# An antibody against the aromatic face of a cold-shock domain

How do you grip a surface that is both oily and charged? Our target, a cold-shock domain (CSD) protein from Chloroflexota, displays aromatic rings on its strands, with lysines and acidic residues close by. A binder has to cover the rings while accommodating the charges. Every structure and binding outcome here is computed, and none is measured.

The target: MPYRDTWATCEKCGKQFIFTVEEQRRLNDLGFGVETPSLCPDCLRAEELTPGPHDGVVKWYDPDKGYGFIIQRSGNEIFFHRSGIGVTGPDRLRIKDGARVSYRVAPSGKGPQAVDVVPLEEEEGGPE

The starting antibody Fv: VH: QVQLQESGPGLVKPSETLSLTCTVSGFYIGFYAPHWVRQAPGKGLEWLGVISPFEPPSYNTPFTSRLTISVDTSKNQFSLKLSSVTAADTAVYYCAREDSPSTLHWGQGTLVTVSS VL: EIVLTQSPDFQSVTPKEKVTITCRASQSVGTDIHWYQQKPDQSPKLLIKHATTLLSGIPSRFSGSGSGTDFTLTINSLEAEDAATYYCQQMVNGRVTFGQGTKLEIK

Predicted complex (target, then binder):
Amino acid sequence: MPYRDTWATCEKCGKQFIFTVEEQRRLNDLGFGVETPSLCPDCLRAEELTPGPHDGVVKWYDPDKGYGFIIQRSGNEIFFHRSGIGVTGPDRLRIKDGARVSYRVAPSGKGPQAVDVVPLEEEEGGPE
Amino acid sequence: QVQLQESGPGLVKPSETLSLTCTVSGFYIGFYAPHWVRQAPGKGLEWLGVISPFEPPSYNTPFTSRLTISVDTSKNQFSLKLSSVTAADTAVYYCAREDSPSTLHWGQGTLVTVSS
Amino acid sequence: EIVLTQSPDFQSVTPKEKVTITCRASQSVGTDIHWYQQKPDQSPKLLIKHATTLLSGIPSRFSGSGSGTDFTLTINSLEAEDAATYYCQQMVNGRVTFGQGTKLEIK
Repeated sequence: MPYRDTWATCEKCGKQFIFTVEEQRRLNDLGFGVETPSLCPDCLRAEELTPGPHDGVVKWYDPDKGYGFIIQRSGNEIFFHRSGIGVTGPDRLRIKDGARVSYRVAPSGKGPQAVDVVPLEEEEGGPE
Repeated sequence: QVQLQESGPGLVKPSETLSLTCTVSGFYIGFYAPHWVRQAPGKGLEWLGVISPFEPPSYNTPFTSRLTISVDTSKNQFSLKLSSVTAADTAVYYCAREDSPSTLHWGQGTLVTVSS
Repeated sequence: EIVLTQSPDFQSVTPKEKVTITCRASQSVGTDIHWYQQKPDQSPKLLIKHATTLLSGIPSRFSGSGSGTDFTLTINSLEAEDAATYYCQQMVNGRVTFGQGTKLEIK
């Protein structure tokens, strides 16, 4: 089915907002579910600053630099350092570009960052 | 929404210091690598420098003696100072940040004219 | 320093023609070449990243190819709105260089 603009109501603030075709396509391209959101964009961004847990998609991770970024559902990005990866051994290799992850948000002197970053175990189209 | 906006005087006198600020929104500047790039009227893009997270600034070679790039994480801003300017420094100045690995996300640019 | 040399510097083209712009690096950059389009009075706009990856929202008439030192941006069936200056860019060691630019005009 082609995407269509859909009206939604924010569960936190009660305001109506449009779940646009652009947003639906973006979520699909990143591998999020394309379900009508329960929070308006502003309330979602505020929720994403809470400790979590939250889900996201690794935008990129550079093992040599030791850090990377996660794309949040809102489209915002959150930084993570290798010390914030919450798995050990071979599972650390699953923290790579495009991986779906769970994470929590912690404060830092430079702003919020992701910690306890762990890969999500769901099948997403047949990794080897 | 990721946005970068340059601000500062549009006119600077020769021999003085050109000073620009980039105010960012939609991200926390301290985690990213902000860059400055300029473009003289009718000319190509010229990279000035970057300040990467956890590292000192890196400047394009012709500017090492005149250029200072700094970050103010508390204001979510970064800045450029270029000393001893001449008419050759007249350009549109862009702030940018690294986006995807090795690519840049650009501000709107601000014209700075060096003239008496 | 890695120097990027574009060819041609300028080209006047007829709509619907195929346009090819090359970028040659002075040393290998792997696939770390990115192509920008800049229209008058605008910021550069990223078209292609990592030599071949077309960004979302960019028309499919744009494509990129190459690796190592020789790279090509191709516009199949040029449109009037494609009149602009095109730049290649690398950032292999955290230091940026741009090609000198290729200006396309419509005949």

H: and L: mark the antibody's heavy and light chains, each numbered sequentially, and residues without a prefix belong to the target. At the start, H:Phe31 and H:Tyr32 lie against Phe69, H:Phe54 covers Tyr67 and Phe79, and H:Pro101 rests on Trp60. Salt bridges join H:Arg97 to Glu77 and H:Asp99 to Lys59. Each round is compared with the best design so far, the current lead.

## Round 1: H:G30W

With H:G30W, predicted affinity decreases sharply. H:Gly30, in CDR-H1, only grazes Lys110, and with tryptophan there the antibody cannot be placed reliably. The large ring may lack room, though we have no dependable structure to check. We keep the starting design.

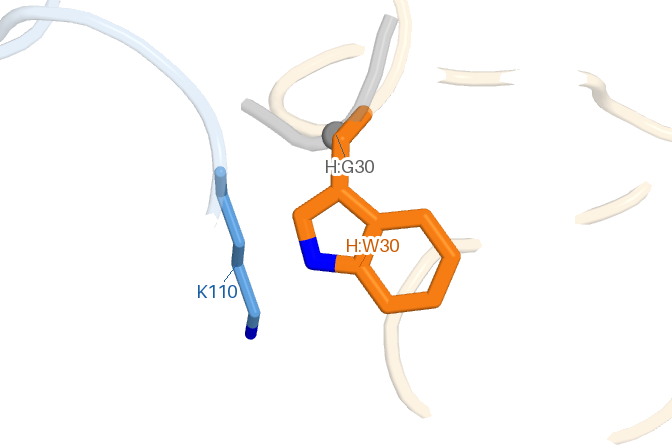
H:G30W near Lys110, with the old side chain gray, the new one orange and the target blue. Here and below, any dashes link polar atoms that lie close in one sampled model; the discussion ignores those that don't recur across predictions.

## Round 2: L:M91G

L:M91G increases predicted affinity. Neither methionine nor glycine at this CDR-L3 position touches the target consistently, so the contacts leave the gain unexplained. Perhaps removing the side chain lets neighbouring loops settle. This variant becomes the current lead.

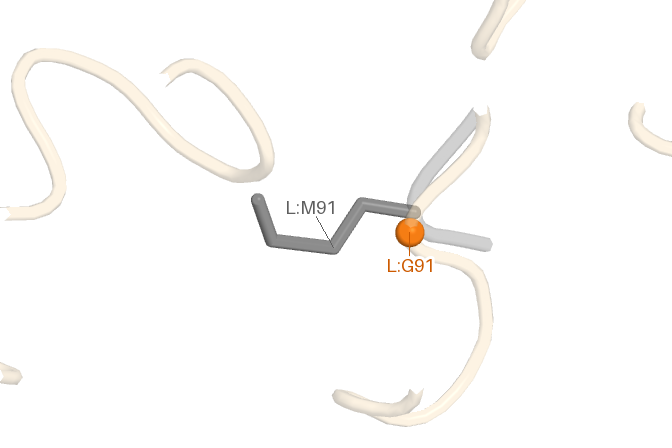
L:M91G, with no target residue close enough to draw.

## Round 3: H:Y28F/H:R97E

The pair H:Y28F/H:R97E brings a large decrease in predicted affinity. In CDR-H1, H:Phe28 keeps the tyrosine's contact with Pro112 and adds Leu49. In CDR-H3, the current lead's H:Arg97 sits near the like charge of Lys59, so you might expect glutamate to help, but it finds no steady partner.

New packing elsewhere, H:Phe54 on Lys110 and H:Ser100 on Trp60, does not compensate. We cannot divide the blame, and both replacements are dropped.

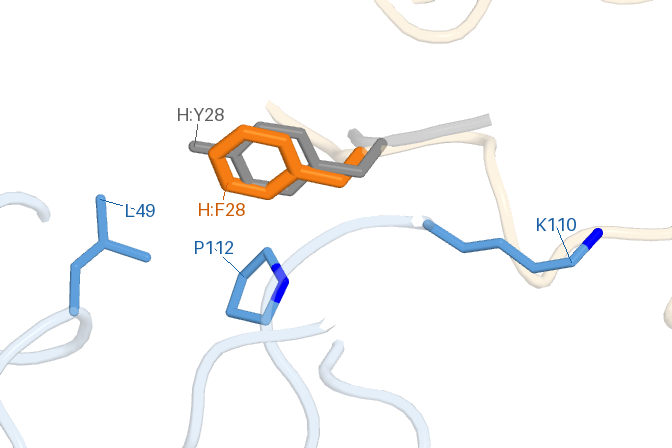
H:Y28F with the target's Leu49, Lys110 and Pro112.

## Round 4: H:F31T

Predicted affinity decreases steeply with H:F31T. The CDR-H1 phenylalanine reaches Phe69, Phe79, Lys110, Gly111 and Gln113, whereas threonine retains only Phe79 and Lys110. A short, branched side chain probably cannot span this patch as a flat ring does. Phenylalanine stays.

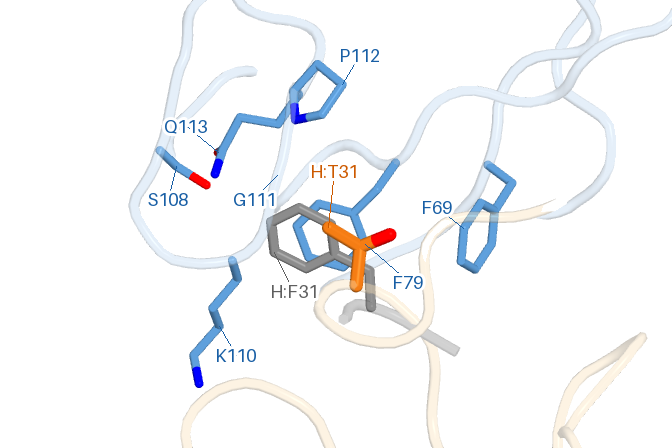
H:F31T amid Phe69, Phe79 and target residues including Lys110 and Gln113.

## Round 5: H:G26Y

H:G26Y leaves predicted affinity about the same. Glycine and tyrosine alike merely brush Asn76, suggesting that a ring at this edge of CDR-H1 has little to cover. The current lead stands.

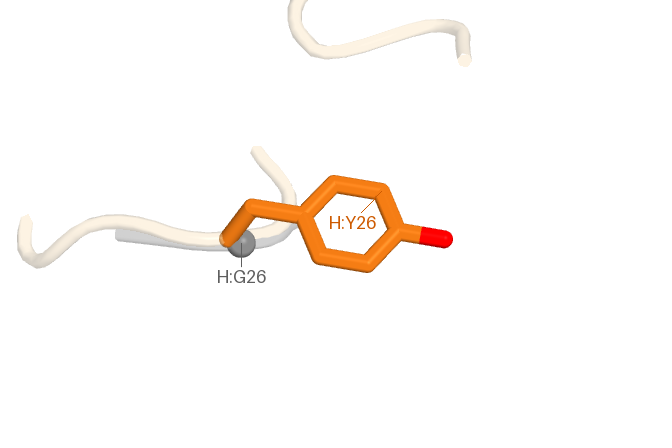
H:G26Y, with no target residue within drawing range.

## Round 6: H:G30Q

With H:G30Q, predicted affinity decreases. Where glycine hardly meets Lys110, glutamine lies against it and hydrogen-bonds to its backbone. But notice that H:Phe31 loses its own contact with that lysine. Taken with the tryptophan result, this suggests that a sizeable side chain here disturbs the local fit. We keep glycine.

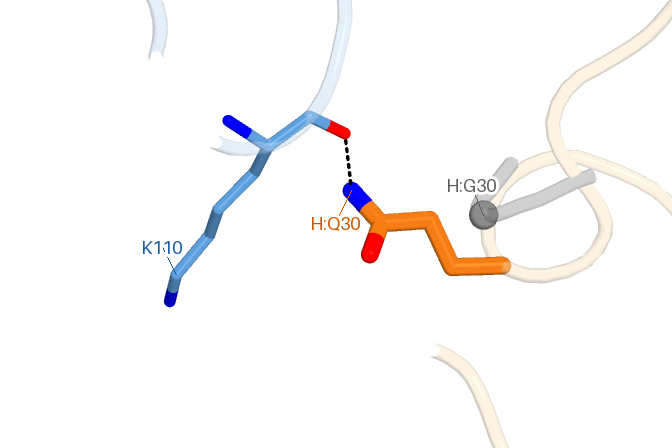
H:G30Q beside the target's Lys110.

## Round 7: H:R97G

H:R97G decreases predicted affinity greatly. The positive charge near Lys59 is gone, and glycine makes no lasting contact. Around it, the interface rearranges. H:Tyr32 loses its packing on Phe69 and its hydrogen bond to Glu77, and H:Asp99 is no longer near Glu77. Instead, H:Val2 meets Glu77, while backbone hydrogen bonds link H:Gln1 to Gly75 and H:Gly26 to Glu77.

Arginine may therefore support the loops' arrangement, which would also fit round 3. It stays.

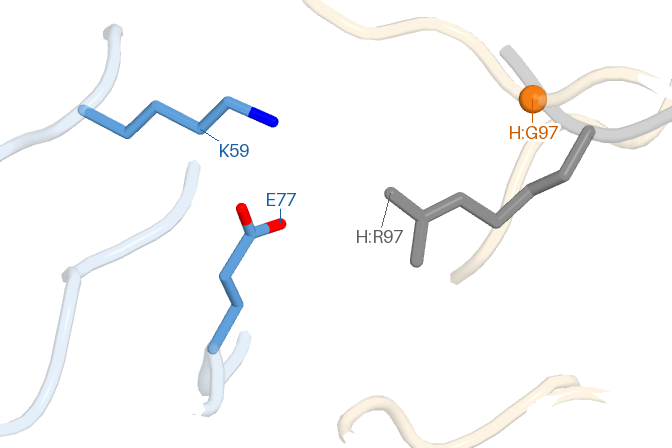
H:R97G with the target's Lys59 and Glu77.

## Round 8: H:D99E/H:P101L

For H:D99E/H:P101L, we see a large decrease in predicted affinity. In the current lead's CDR-H3, H:Asp99 holds Lys59 by a salt bridge and a backbone hydrogen bond, while H:Pro101 lies on Trp60. The variant yields no trustworthy binding geometry. A longer acid or the loss of proline's rigidity could unsettle the loop, but we cannot separate them. Neither is kept.

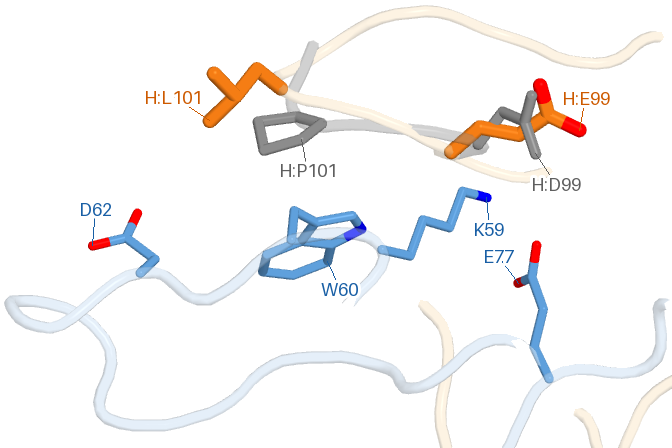
H:D99E/H:P101L laid onto the earlier design's pose, with Lys59, Trp60, Asp62 and Glu77.

## Round 9: H:F54D

Predicted affinity is essentially unchanged by H:F54D. This CDR-H2 position trades packing on Tyr67 and Phe79 for a salt bridge with Lys110. These quite different interactions appear to be worth about the same, and the current lead keeps phenylalanine.

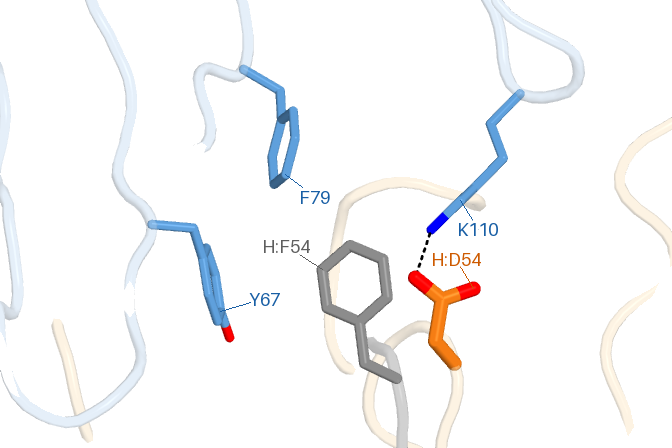
H:F54D with the target's Tyr67, Phe79 and Lys110.

## Round 10: H:Y28I/H:S52E

Together, H:Y28I/H:S52E increase predicted affinity. Isoleucine gives up the tyrosine's packing on Pro112. In CDR-H2, where serine has no steady partner, H:Glu52 forms a salt bridge with Lys65. Meanwhile H:Phe31 loses Phe69 and Gly111, and H:Phe54 loses Tyr67.

The new charge pair plausibly outweighs the lost packing, but neither replacement is tested alone. Both enter the current lead.

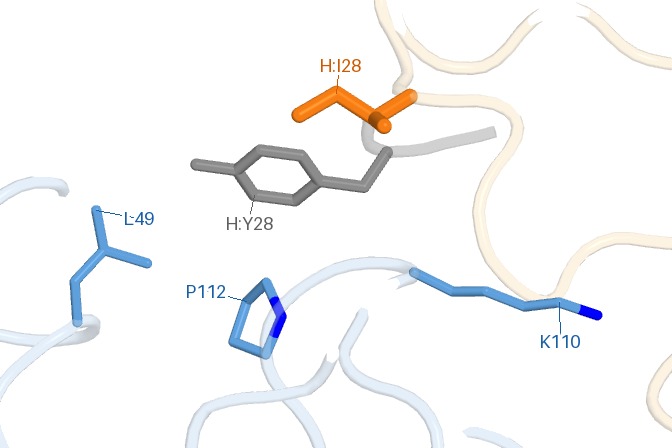
H:Y28I with the target's Leu49, Lys110 and Pro112.

## Round 11: H:P101I

H:P101I sharply decreases predicted affinity. Isoleucine still meets Trp60, as proline does, and even adds Asp62, so lost contacts do not explain this. Proline's ring may fix CDR-H3 in a shape that suits the tryptophan, a reading consistent with the leucine variant in round 8. Proline remains.

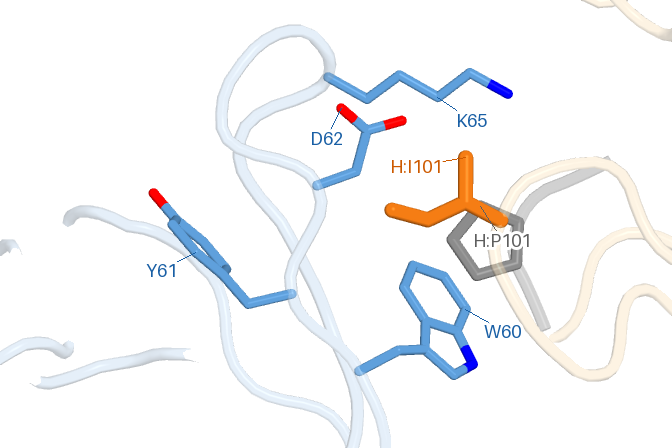
H:P101I with the target's Trp60, Tyr61, Asp62 and Lys65.

## Round 12: H:P34L

Predicted affinity increases with H:P34L. Neither residue makes steady contact with the target, yet nearby H:Phe31 regains Phe69 and Gly111 and also picks up Pro112. Leucine probably acts indirectly, helping CDR-H1 seat that ring. We carry it forward.

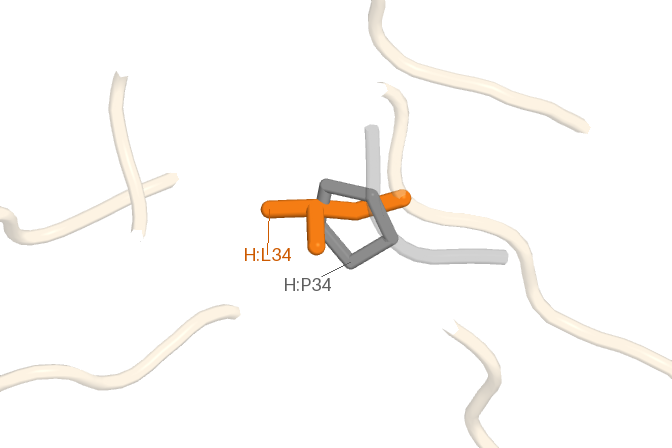
H:P34L, with no target residue near enough to show.

## Round 13: H:D99Q

After H:D99Q, predicted affinity holds roughly level. Glutamine preserves the backbone hydrogen bonds to Lys59 and Trp60. It loses aspartate's salt bridge with Lys59, but also removes a negative charge near Glu77, and these effects may cancel. The current lead retains aspartate.

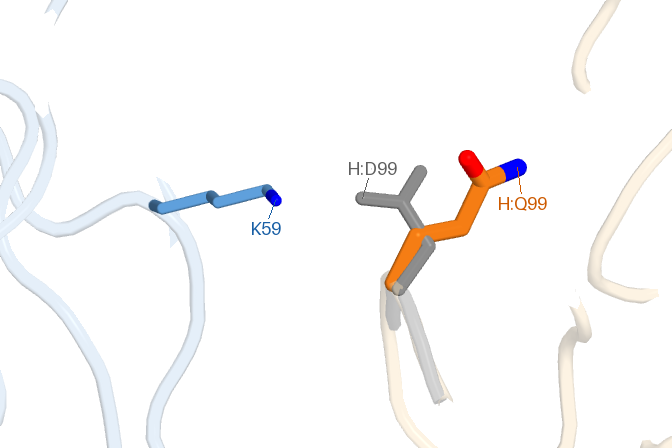
H:D99Q beside the target's Lys59.

## Round 14: H:I28Y/H:F31H

H:I28Y/H:F31H makes little difference to predicted affinity. Tyrosine settles against Gly111 and Pro112, which isoleucine only skims. Histidine keeps the phenylalanine's contacts with Phe69, Phe79, Lys110 and Gly111, but loses Pro112 and Gln113. Its flat ring may do much of the same job, although one replacement could be masking the other. Neither is adopted.

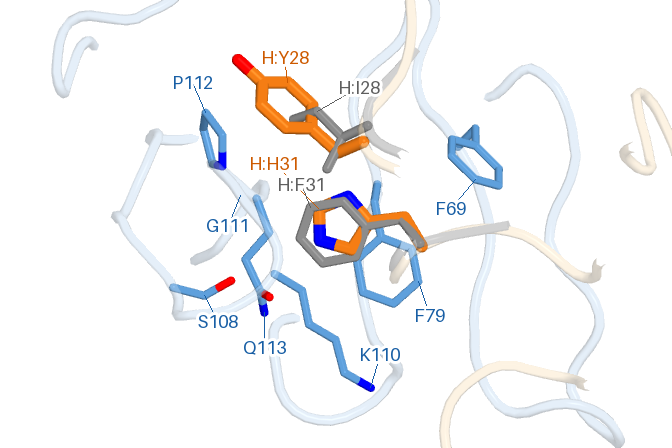
H:I28Y/H:F31H with Phe69, Phe79 and target residues including Gly111 and Pro112.

## The resulting design: L:M91G/H:Y28I/H:P34L/H:S52E

The best design in this series is the one from round 12. Its predicted affinity is far higher than the starting design's, and its interface is modelled with confidence.

Its sequence: VH: QVQLQESGPGLVKPSETLSLTCTVSGFIIGFYALHWVRQAPGKGLEWLGVIEPFEPPSYNTPFTSRLTISVDTSKNQFSLKLSSVTAADTAVYYCAREDSPSTLHWGQGTLVTVSS VL: EIVLTQSPDFQSVTPKEKVTITCRASQSVGTDIHWYQQKPDQSPKLLIKHATTLLSGIPSRFSGSGSGTDFTLTINSLEAEDAATYYCQQGVNGRVTFGQGTKLEIK

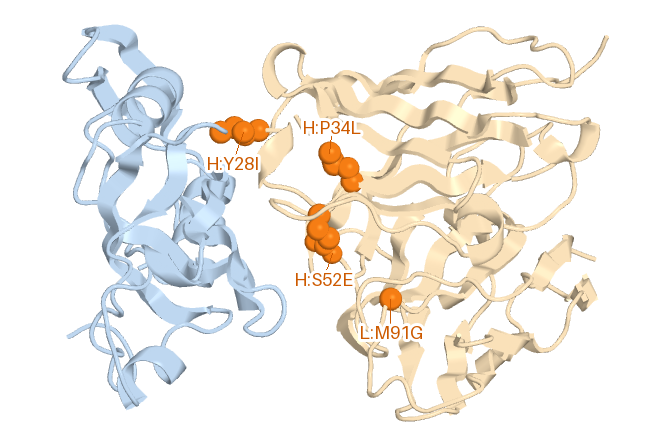
The whole final complex, with the target pale blue, the antibody pale orange and side chains that differ from the start as orange spheres.

## What this target wants from a binder

So what should you take away? The predictions favor a flat ring at heavy position 31, spanning Phe69, Phe79 and the stretch from Lys110 to Gln113. Beside it, H:Tyr32 covers Phe69 and hydrogen-bonds to Glu77, while proline at heavy position 101 suits Trp60.

Acids meet the surrounding lysines. In the final model, H:Glu52 and H:Glu98 pair with Lys65, and H:Glu52 also hydrogen-bonds to Tyr67. H:Asp99 pairs with Lys59, though glutamine, with the same backbone bonds, does about as well. Heavy position 54 accepts either phenylalanine or aspartate.

Away from direct contact, the predictions favor H:Leu34 and L:Gly91, and they favor keeping H:Arg97 despite its positive neighbour. They argue against bulk at H:Gly30, a short side chain in place of H:Phe31, and exchanging H:Pro101 for a branched aliphatic residue. An added contact alone does not assure higher predicted affinity, so always check what happens to its neighbours.